Substitutions in a Minibinder against a DUF1990 Domain-Containing Protein

The surface covered by the binder lay mostly along a helical stretch of a DUF1990 domain-containing protein, where hydrophobic side chains sat among lysine and arginines, with a neighboring loop and strands completing the site. The binder, 68 residues long, laid two helices against it.

Target sequence: MSLTKIRQTHWAPTTSQFRVWKRRHYLGSGDAFWNEAAELLLRWEIKTRSGFSVTPADPVQIGTRPRLNARLGPIIIDEPIEVVDTVRSATRVGYAYATRSGHPVRGEEAFILVRSSQHVFLEIRSLTAPSDRIGWRILYPLLLVAQKITRWRYGRALAAIHS

Starting binder: NLKFIKKIYYLMYKDLKEMYKEMVKIVKEDADDDDDDDDDDDEEDAKEIKKLLKKLKKLIDEMKKALQ

The predicted pose of the binder on its target:
């Protein structure tokens, strides 16, 4: 079951198991912008514009299990995930994925495009906990720094759409 | 066994140093192209990232000294 509750407007989970993080970014306005942003979102473009590759590169589909890969210096970080929820309506387009075994951390992350009148926002919801594996647990503080950098990049990934 | 532990420690140090260098490069390149600062959360996030990178640098420097 999805923990990021992508259909709910208000998300304030009370959990001690995960670090909870959320952010909302204004992206732009208008019908054409909305349609393009939604298409880019569902094609993983927030990820691929932020330093990840997605394999396979098929558009977001619930139940699929792609791998996200990111290079950090000499190391390629492999992040196996599963798409656990999607939503597509006139005012809300988004998806959530959960980590699978082998992922550097545990948790779930959601990317939600929200429309209020003519204005388009990106909302990101994230739950993070250390991996069950000792090797990744030792690196957890470093992984949190990398995650914060990546989240900063996510908010800016679709900024170039506005043309 | 102590020799084995030191070898693992050196490999960790080497990888952490390279990861740190890449993180700094990413933050500098993305920040230099960002002229829009009307998002206070993005500015706060960037400052926190810089602080964390300084702490990571100190850790890496301490690990280097421990290997000498």
């Amino acid at each position: 079951m999805s923990l990021t509750k992508i259909r709910q407007t208000h998300w304030a989970p009370t959990t001690s198991q995960f670090r909870v993080w959320k952010r909302r970014h204004y992206l732009g306005s208008g019908d054409a912008f909305w349609n393009e942003a939604a298409e880019l979102l569902l094609r993983w473009e927030i990820k691929t514009r932020s330093g990840f590759s997605v394999t396979p590169a098929d558009p977001v589909q619930i139940g699929t299990r792609p791998r996200l890969n990111a290079r950090l210096g000499p190391i390629i970080i492999d992040e196996p995930i599963e798409v656990v929820d999607t939503v597509r309506s006139a005012t809300r387009v988004g998806y959530a994925y959960a980590t699978r075994s082998g992922h550097p951390v545990r948790g779930e992350e959601a990317f939600i495009l929200v429309r209020s009148s003519q204005h388009v926002f990106l909302e990101i919801r994230s739950l993070t906990a250390p991996s069950d594996r000792i090797g990744w647990r030792i690196l957890y503080p470093l992984l949190l720094v990398a995650q914060k950098i990546t989240r900063w990049r996510y908010g800016r990934a679709l900024a170039a759409i506005h043309s | 066994n102590l020799k084995f532990i030191k070898k693992i420690y050196y490999l960790m140090y080497k990888d952490l140093k390279e990861m740190y260098k890449e993180m700094v490069k990413i933050v500098k390149e993305d920040a230099d192209d960002d002229d829009d600062d009307d998002d206070d959360d993005d500015e706060e996030d960037a400052k926190e990232i810089k602080k964390l990178l300084k702490k990571l640098k100190k850790l890496i420097d301490e690990m280097k000294k421990a290997l000498q």

All structures and binding outcomes here were computed predictions, and none was measured at the bench. Substitutions always refer to the binder, and each variant was compared with the baseline, the best design up to that point.

1. Glu18Met with Glu48Arg ranked worse. Glu18, in the first helix, had rested on target Pro74, and Glu48, in the second, had formed a salt bridge with target Lys148. Arginine would put like charges together there, but the variant had no reliable pose, and neither substitution could be singled out.

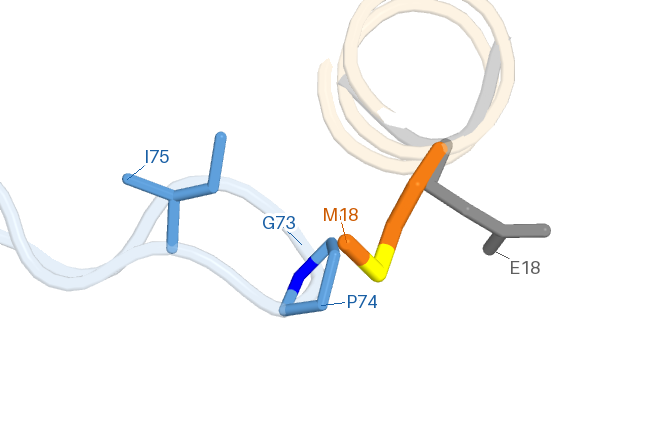
Glu18Met near target Gly73, Pro74 and Ile75, overlaid on the earlier pose, with the old side chain gray, the new one orange and target residues blue. In every panel, a dashed line is a polar contact in that particular model; some don't hold up in repeat predictions, and the text doesn't count them.

2. Glu18Arg alone was computed to be unfavorable. It reversed the charge beside target Pro74, and the placement of the binder became uncertain. Contact with an uncharged proline did not explain this.

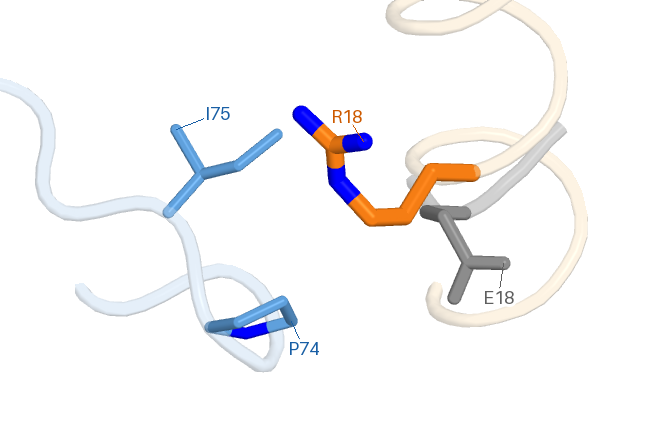
Glu18Arg beside target Pro74 and Ile75.

3. Leu52Ala ranked better and became the baseline. In the second helix, alanine kept leucine's contacts with target Val145 and Lys148, while binder Met23 and Leu53 now reached Val145 too. The smaller side chain may have let the helices settle closer, although Asp41 lost its salt bridge to target Arg23 and Glu48 its packing against Lys148.

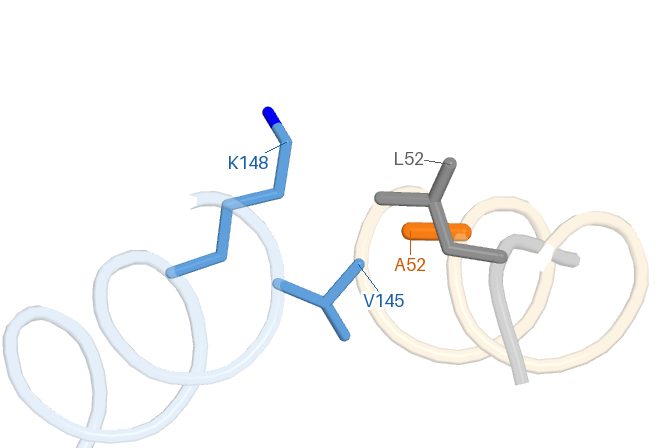
Leu52Ala with target Val145 and Lys148.

4. Asp30Trp with Ile49Val ranked far worse. Asp30, in the first helix, had touched target Trp152, paired with Arg153 and made a backbone hydrogen bond with Arg156. Ile49, in the second, had lain against target Lys148, Ile149 and Trp152. Both neighbors of Trp152 changed together, and no dependable pose remained to separate their effects.

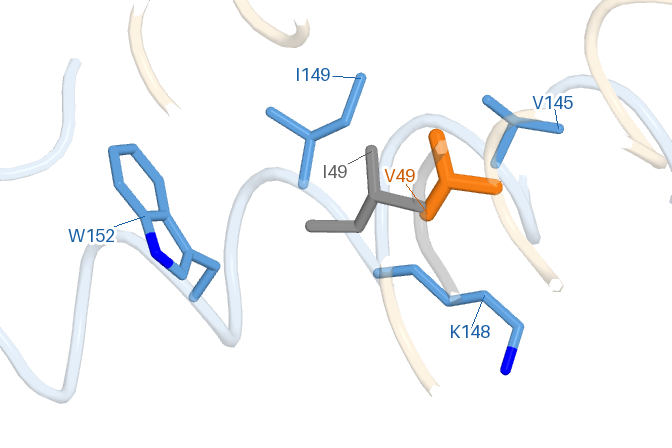
Ile49Val among target Val145, Lys148, Ile149 and Trp152.

5. Asp30Ile was expected to reduce affinity sharply. Isoleucine could not form aspartate's salt bridge with target Arg153, which may have mattered in this particular baseline. With the pose unresolved, that remained a guess.

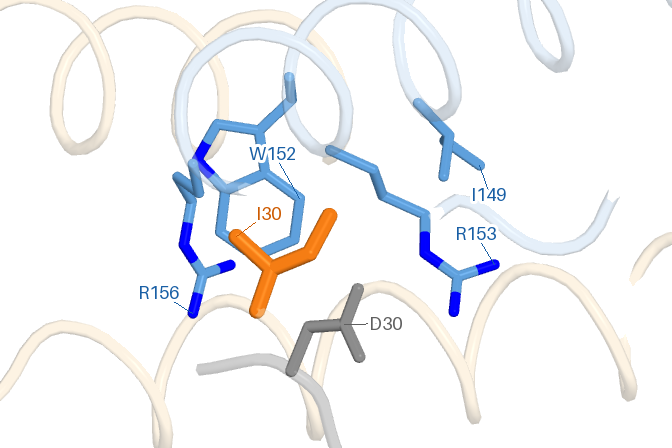
Asp30Ile overlaid on the earlier pose, near target Ile149, Trp152, Arg153 and Arg156.

6. Ala46Ser ranked worse. Neither residue touched the target consistently, so contacts offered no explanation. Serine favors helices less than alanine does and may have weakened the second helix.

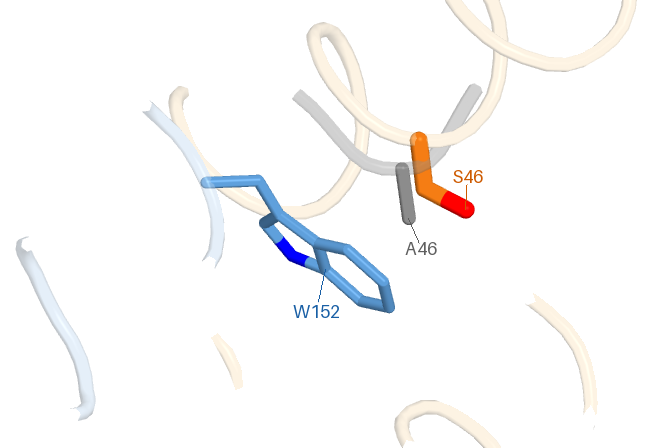
Ala46Ser near target Trp152.

7. Met19Ala with Leu59Gln was computed to be favorable, and both were carried forward. In the first helix, Ala19 retained methionine's contacts with target Leu72, Ile75 and Leu142, suggesting that this hydrophobic patch needed little bulk. In the second, Gln59 grazed target Pro141, where leucine had made no lasting contact. The gain could not be divided between them.

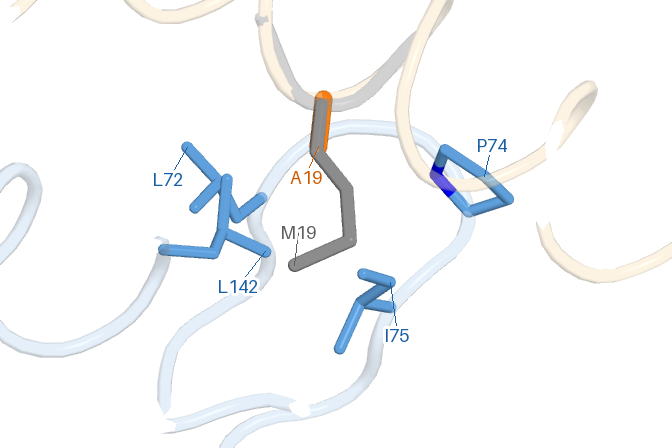
Met19Ala with target Leu72, Pro74, Ile75 and Leu142.

8. Ala46Arg with Ile49Tyr ranked far worse. In this baseline both positions lay against target Trp152, with Ile49 also meeting Lys148 and Ile149. Two larger side chains may have crowded that area, but the model found no convincing pose.

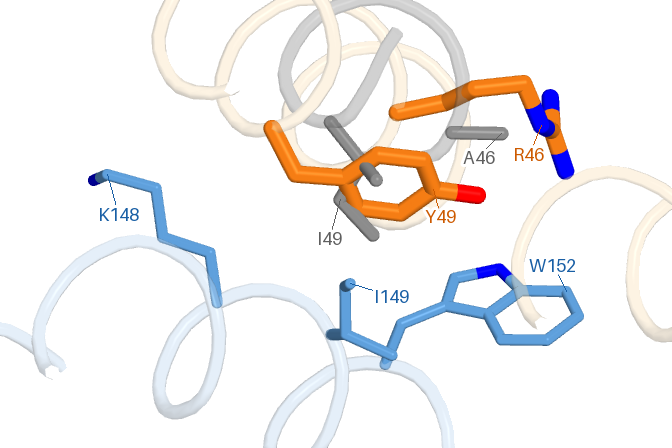
Ile49Tyr and Ala46Arg near target Lys148, Ile149 and Trp152.

9. Asp15Asn with Ile49Val was expected to reduce affinity. Asn15, in the first helix, stayed on target Pro74. Valine, one carbon shorter than isoleucine, kept target Lys148 and Ile149 but no longer reached Trp152, and binder Ile26 left target Arg153. Thinner packing was a plausible cause, though the lost charge at position 15 could have contributed.

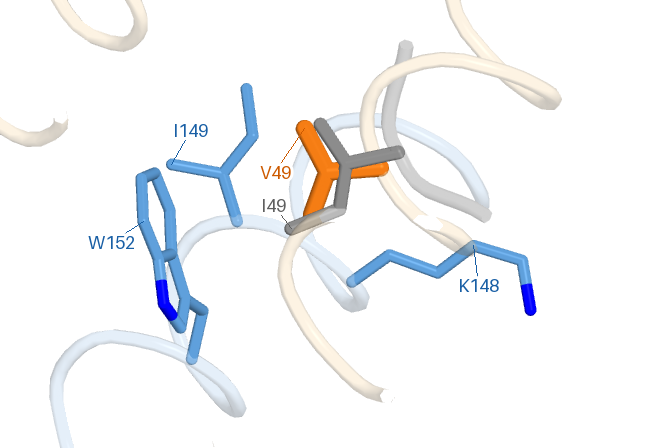
Ile49Val with target Lys148, Ile149 and Trp152.

10. Asp41Thr left the ranking essentially unchanged, and Asp41 stayed. Threonine, early in the second helix, packed against target Arg23, which aspartate had only brushed. This peripheral contact apparently counted for little.

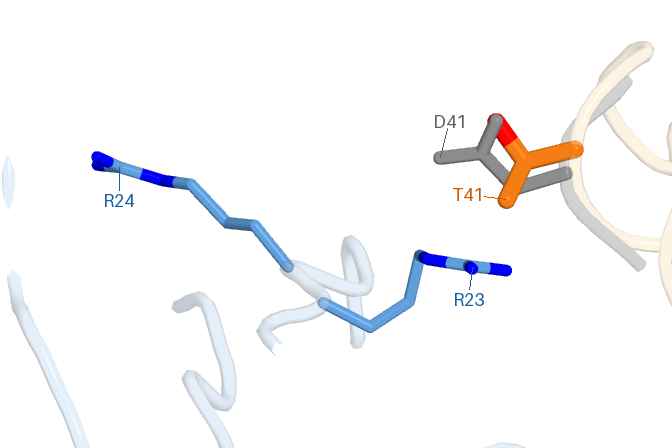
Asp41Thr near target Arg23 and Arg24.

11. Ala19Lys with Asp34Glu was computed to be strongly unfavorable. Glu34, in the binder's loop, preserved the salt bridge to target Arg156. Lys19 kept target Ile75 and Leu142 but lost Leu72, and the first helix's contacts shifted, with Asp15 and Glu18 leaving target Pro74. A charge in the hydrophobic patch was the likelier cause, although it was not tested alone.

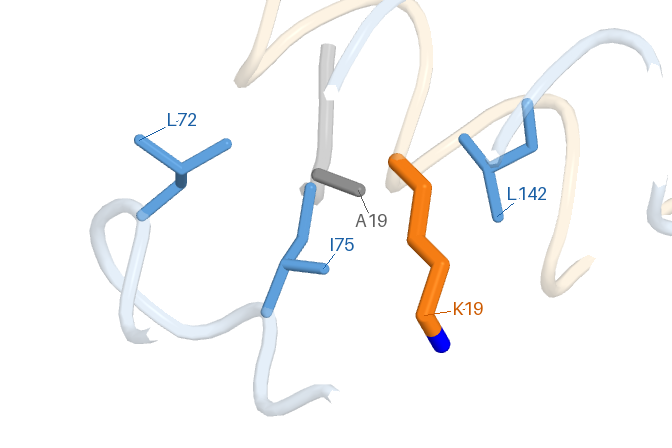
Ala19Lys with target Leu72, Ile75 and Leu142.

12. Met23Leu ranked about the same and was not kept. Leucine, in the first helix, touched the same target residues: Leu72, Leu142, Val145, Ala146 and Ile149. Despite some contact changes elsewhere, one hydrophobic side chain seemed to serve as well as the other.

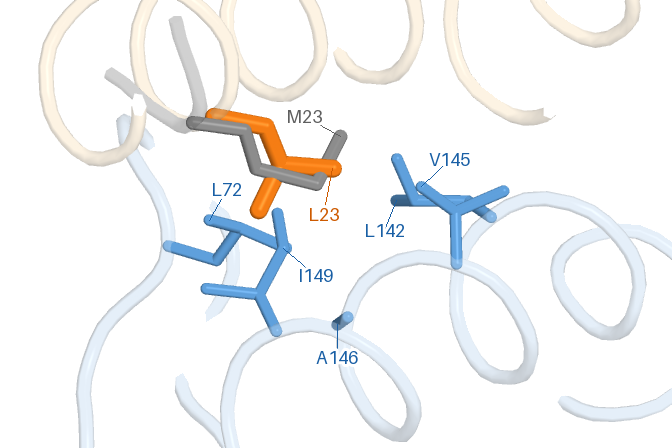
Met23Leu among target Leu72, Leu142, Val145, Ala146 and Ile149.

13. Leu56Lys ranked worse. Leucine, in the second helix, had covered target Leu142 and Val145, whereas lysine reached only Leu142. Binder Ala46 also left target Trp152, and Ala52 left Lys148. A flexible, charged side chain probably suited this nonpolar surface poorly.

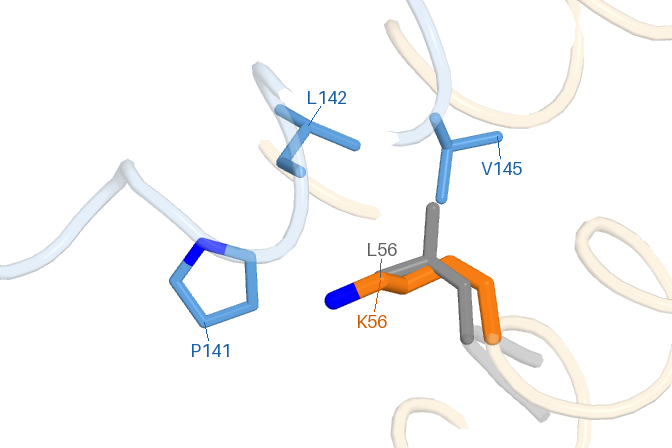
Leu56Lys near target Pro141, Leu142 and Val145.

14. Asp41Glu was computed to be neutral, leaving the baseline in place. The longer acid formed a salt bridge with target Arg23, while binder Asp34 lost its packing against target Arg156. As with threonine, closer contact with Arg23 brought no net gain.

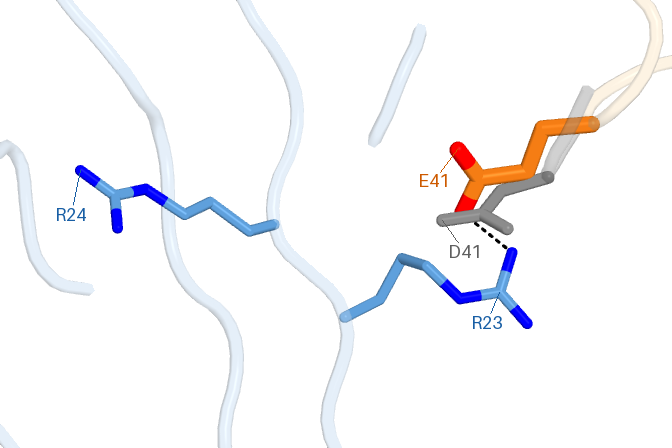
Asp41Glu near target Arg23 and Arg24.

15. Asp30Leu made little difference to the ranking and was not adopted. Leucine packed against target Trp152 and Arg153, giving up the salt bridge and the hydrogen bond with Arg156. Binder Gln59 gained packing on target Pro141 and a hydrogen bond to the backbone of Ile138. In this baseline, aspartate's polar contacts appeared replaceable.

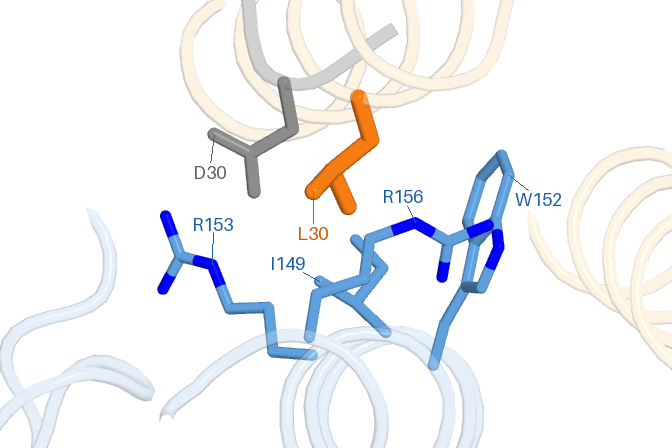
Asp30Leu near target Ile149, Trp152, Arg153 and Arg156.

16. Asp30Ile, now on the baseline carrying Ala19 and Gln59, was expected to enhance affinity and was retained. Isoleucine touched only target Trp152, a suitable nonpolar partner. Binder Ile26 gained target Ile149, and Gln59 made the same new contacts as in variant 15, while Ala19 and Glu22 left target Leu72 and Met23 left Ala146. The same substitution had ranked far worse in variant 5, so its effect evidently depended on position 19, position 59 or both. The contacts did not clearly explain its advantage over leucine.

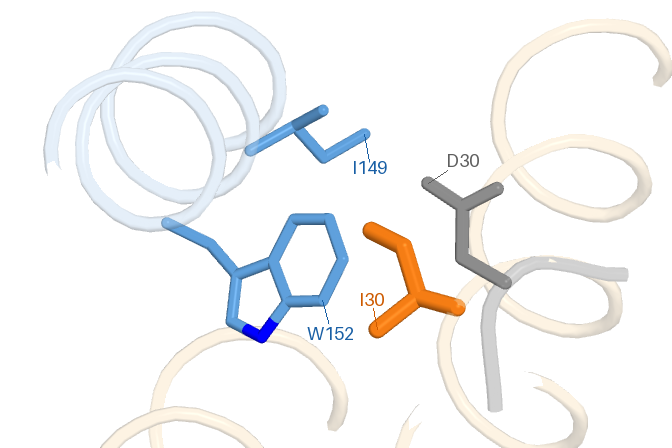
Asp30Ile with target Ile149 and Trp152, the earlier binder overlaid on the variant's pose.

17. Glu44Lys with Asp45Trp ranked better, and the pair entered the baseline. Trp45, in the second helix, traded a salt bridge with target Arg23 for packing against Lys148 and Trp152 and a hydrogen bond to the Lys148 backbone. Binder Ile49 shifted from target Ile149 to Val145. Lys44 brought a like charge near Arg23, where glutamate had made no regular contact. Tryptophan's broad ring therefore seemed the likelier source of the gain, though neither substitution was isolated.

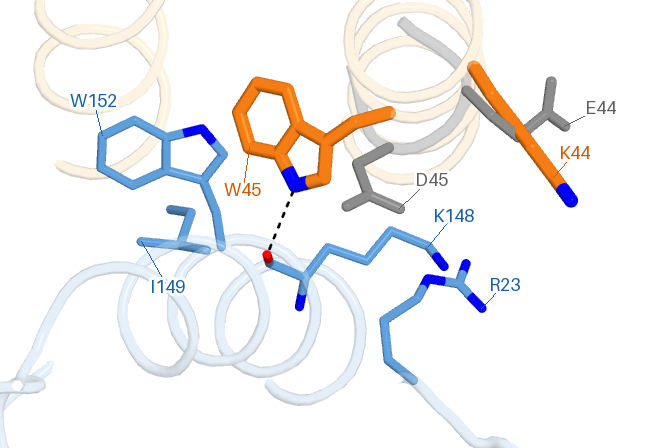
Asp45Trp and Glu44Lys with target Arg23, Lys148, Ile149 and Trp152.

18. Met23Ala ranked about level, so methionine stayed. Alanine kept target Leu72 but lost Leu142 and Val145. Binder Ala19 regained target Leu72 and Ile75, and Glu22 regained Leu72, perhaps compensating for the missing bulk.

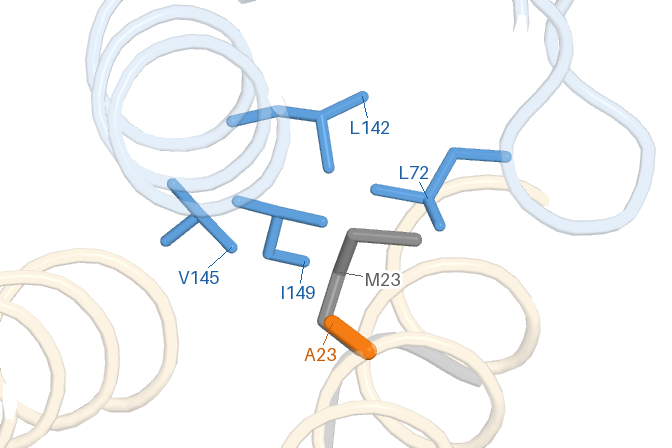
Met23Ala near target Leu72, Leu142, Val145 and Ile149.

The best design overall was variant 17, carrying Met19Ala, Asp30Ile, Glu44Lys, Asp45Trp, Leu52Ala and Leu59Gln. It ranked far better than the starting binder, and its interface was predicted with confidence.

Final binder: NLKFIKKIYYLMYKDLKEAYKEMVKIVKEIADDDDDDDDDDDEKWAKEIKKALKKLKKQIDEMKKALQ

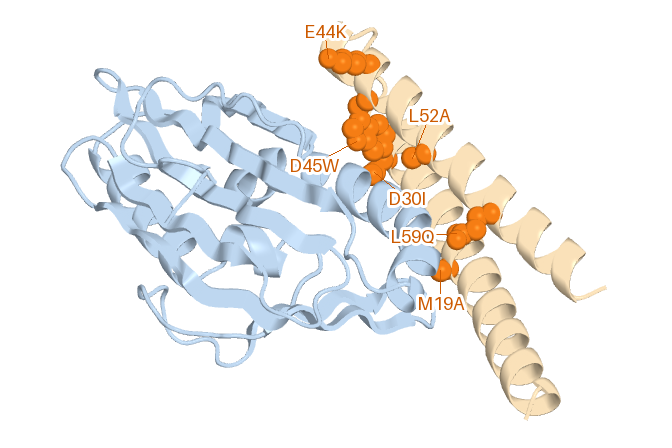
The final complex, with the target pale blue, the binder pale orange and side chains that differ from the start as orange spheres.

For this target, the predictions favored a largely nonpolar face over Ile75, Leu142, Val145, Ile149 and Trp152. On the binder, that meant leucine at 56, isoleucine at 49 and alanine at 52, with Leu16, Ile26, Val27 and Leu53 also packing, though never varied. Position 23 accepted methionine, leucine or alanine. Alanine at 19 and glutamine at 59, which came to hydrogen-bond with the target backbone, were favored as a pair. With them in place, isoleucine at 30 was preferred against target Trp152, followed by tryptophan at 45, introduced with Lys44. Binder Glu48 and Asp42 supplied the final salt bridges, to target Lys148 and Arg156.

The predictions argued against lysine at 56, arginine at 18 and serine at 46. From paired substitutions only, they also cautioned against lysine at 19, replacing Glu48 with arginine, enlarging 46 or changing Ile49. Added contact with target Arg23 offered no predicted benefit, and position 30 showed that a side chain's value could reverse as the rest of the binder changed.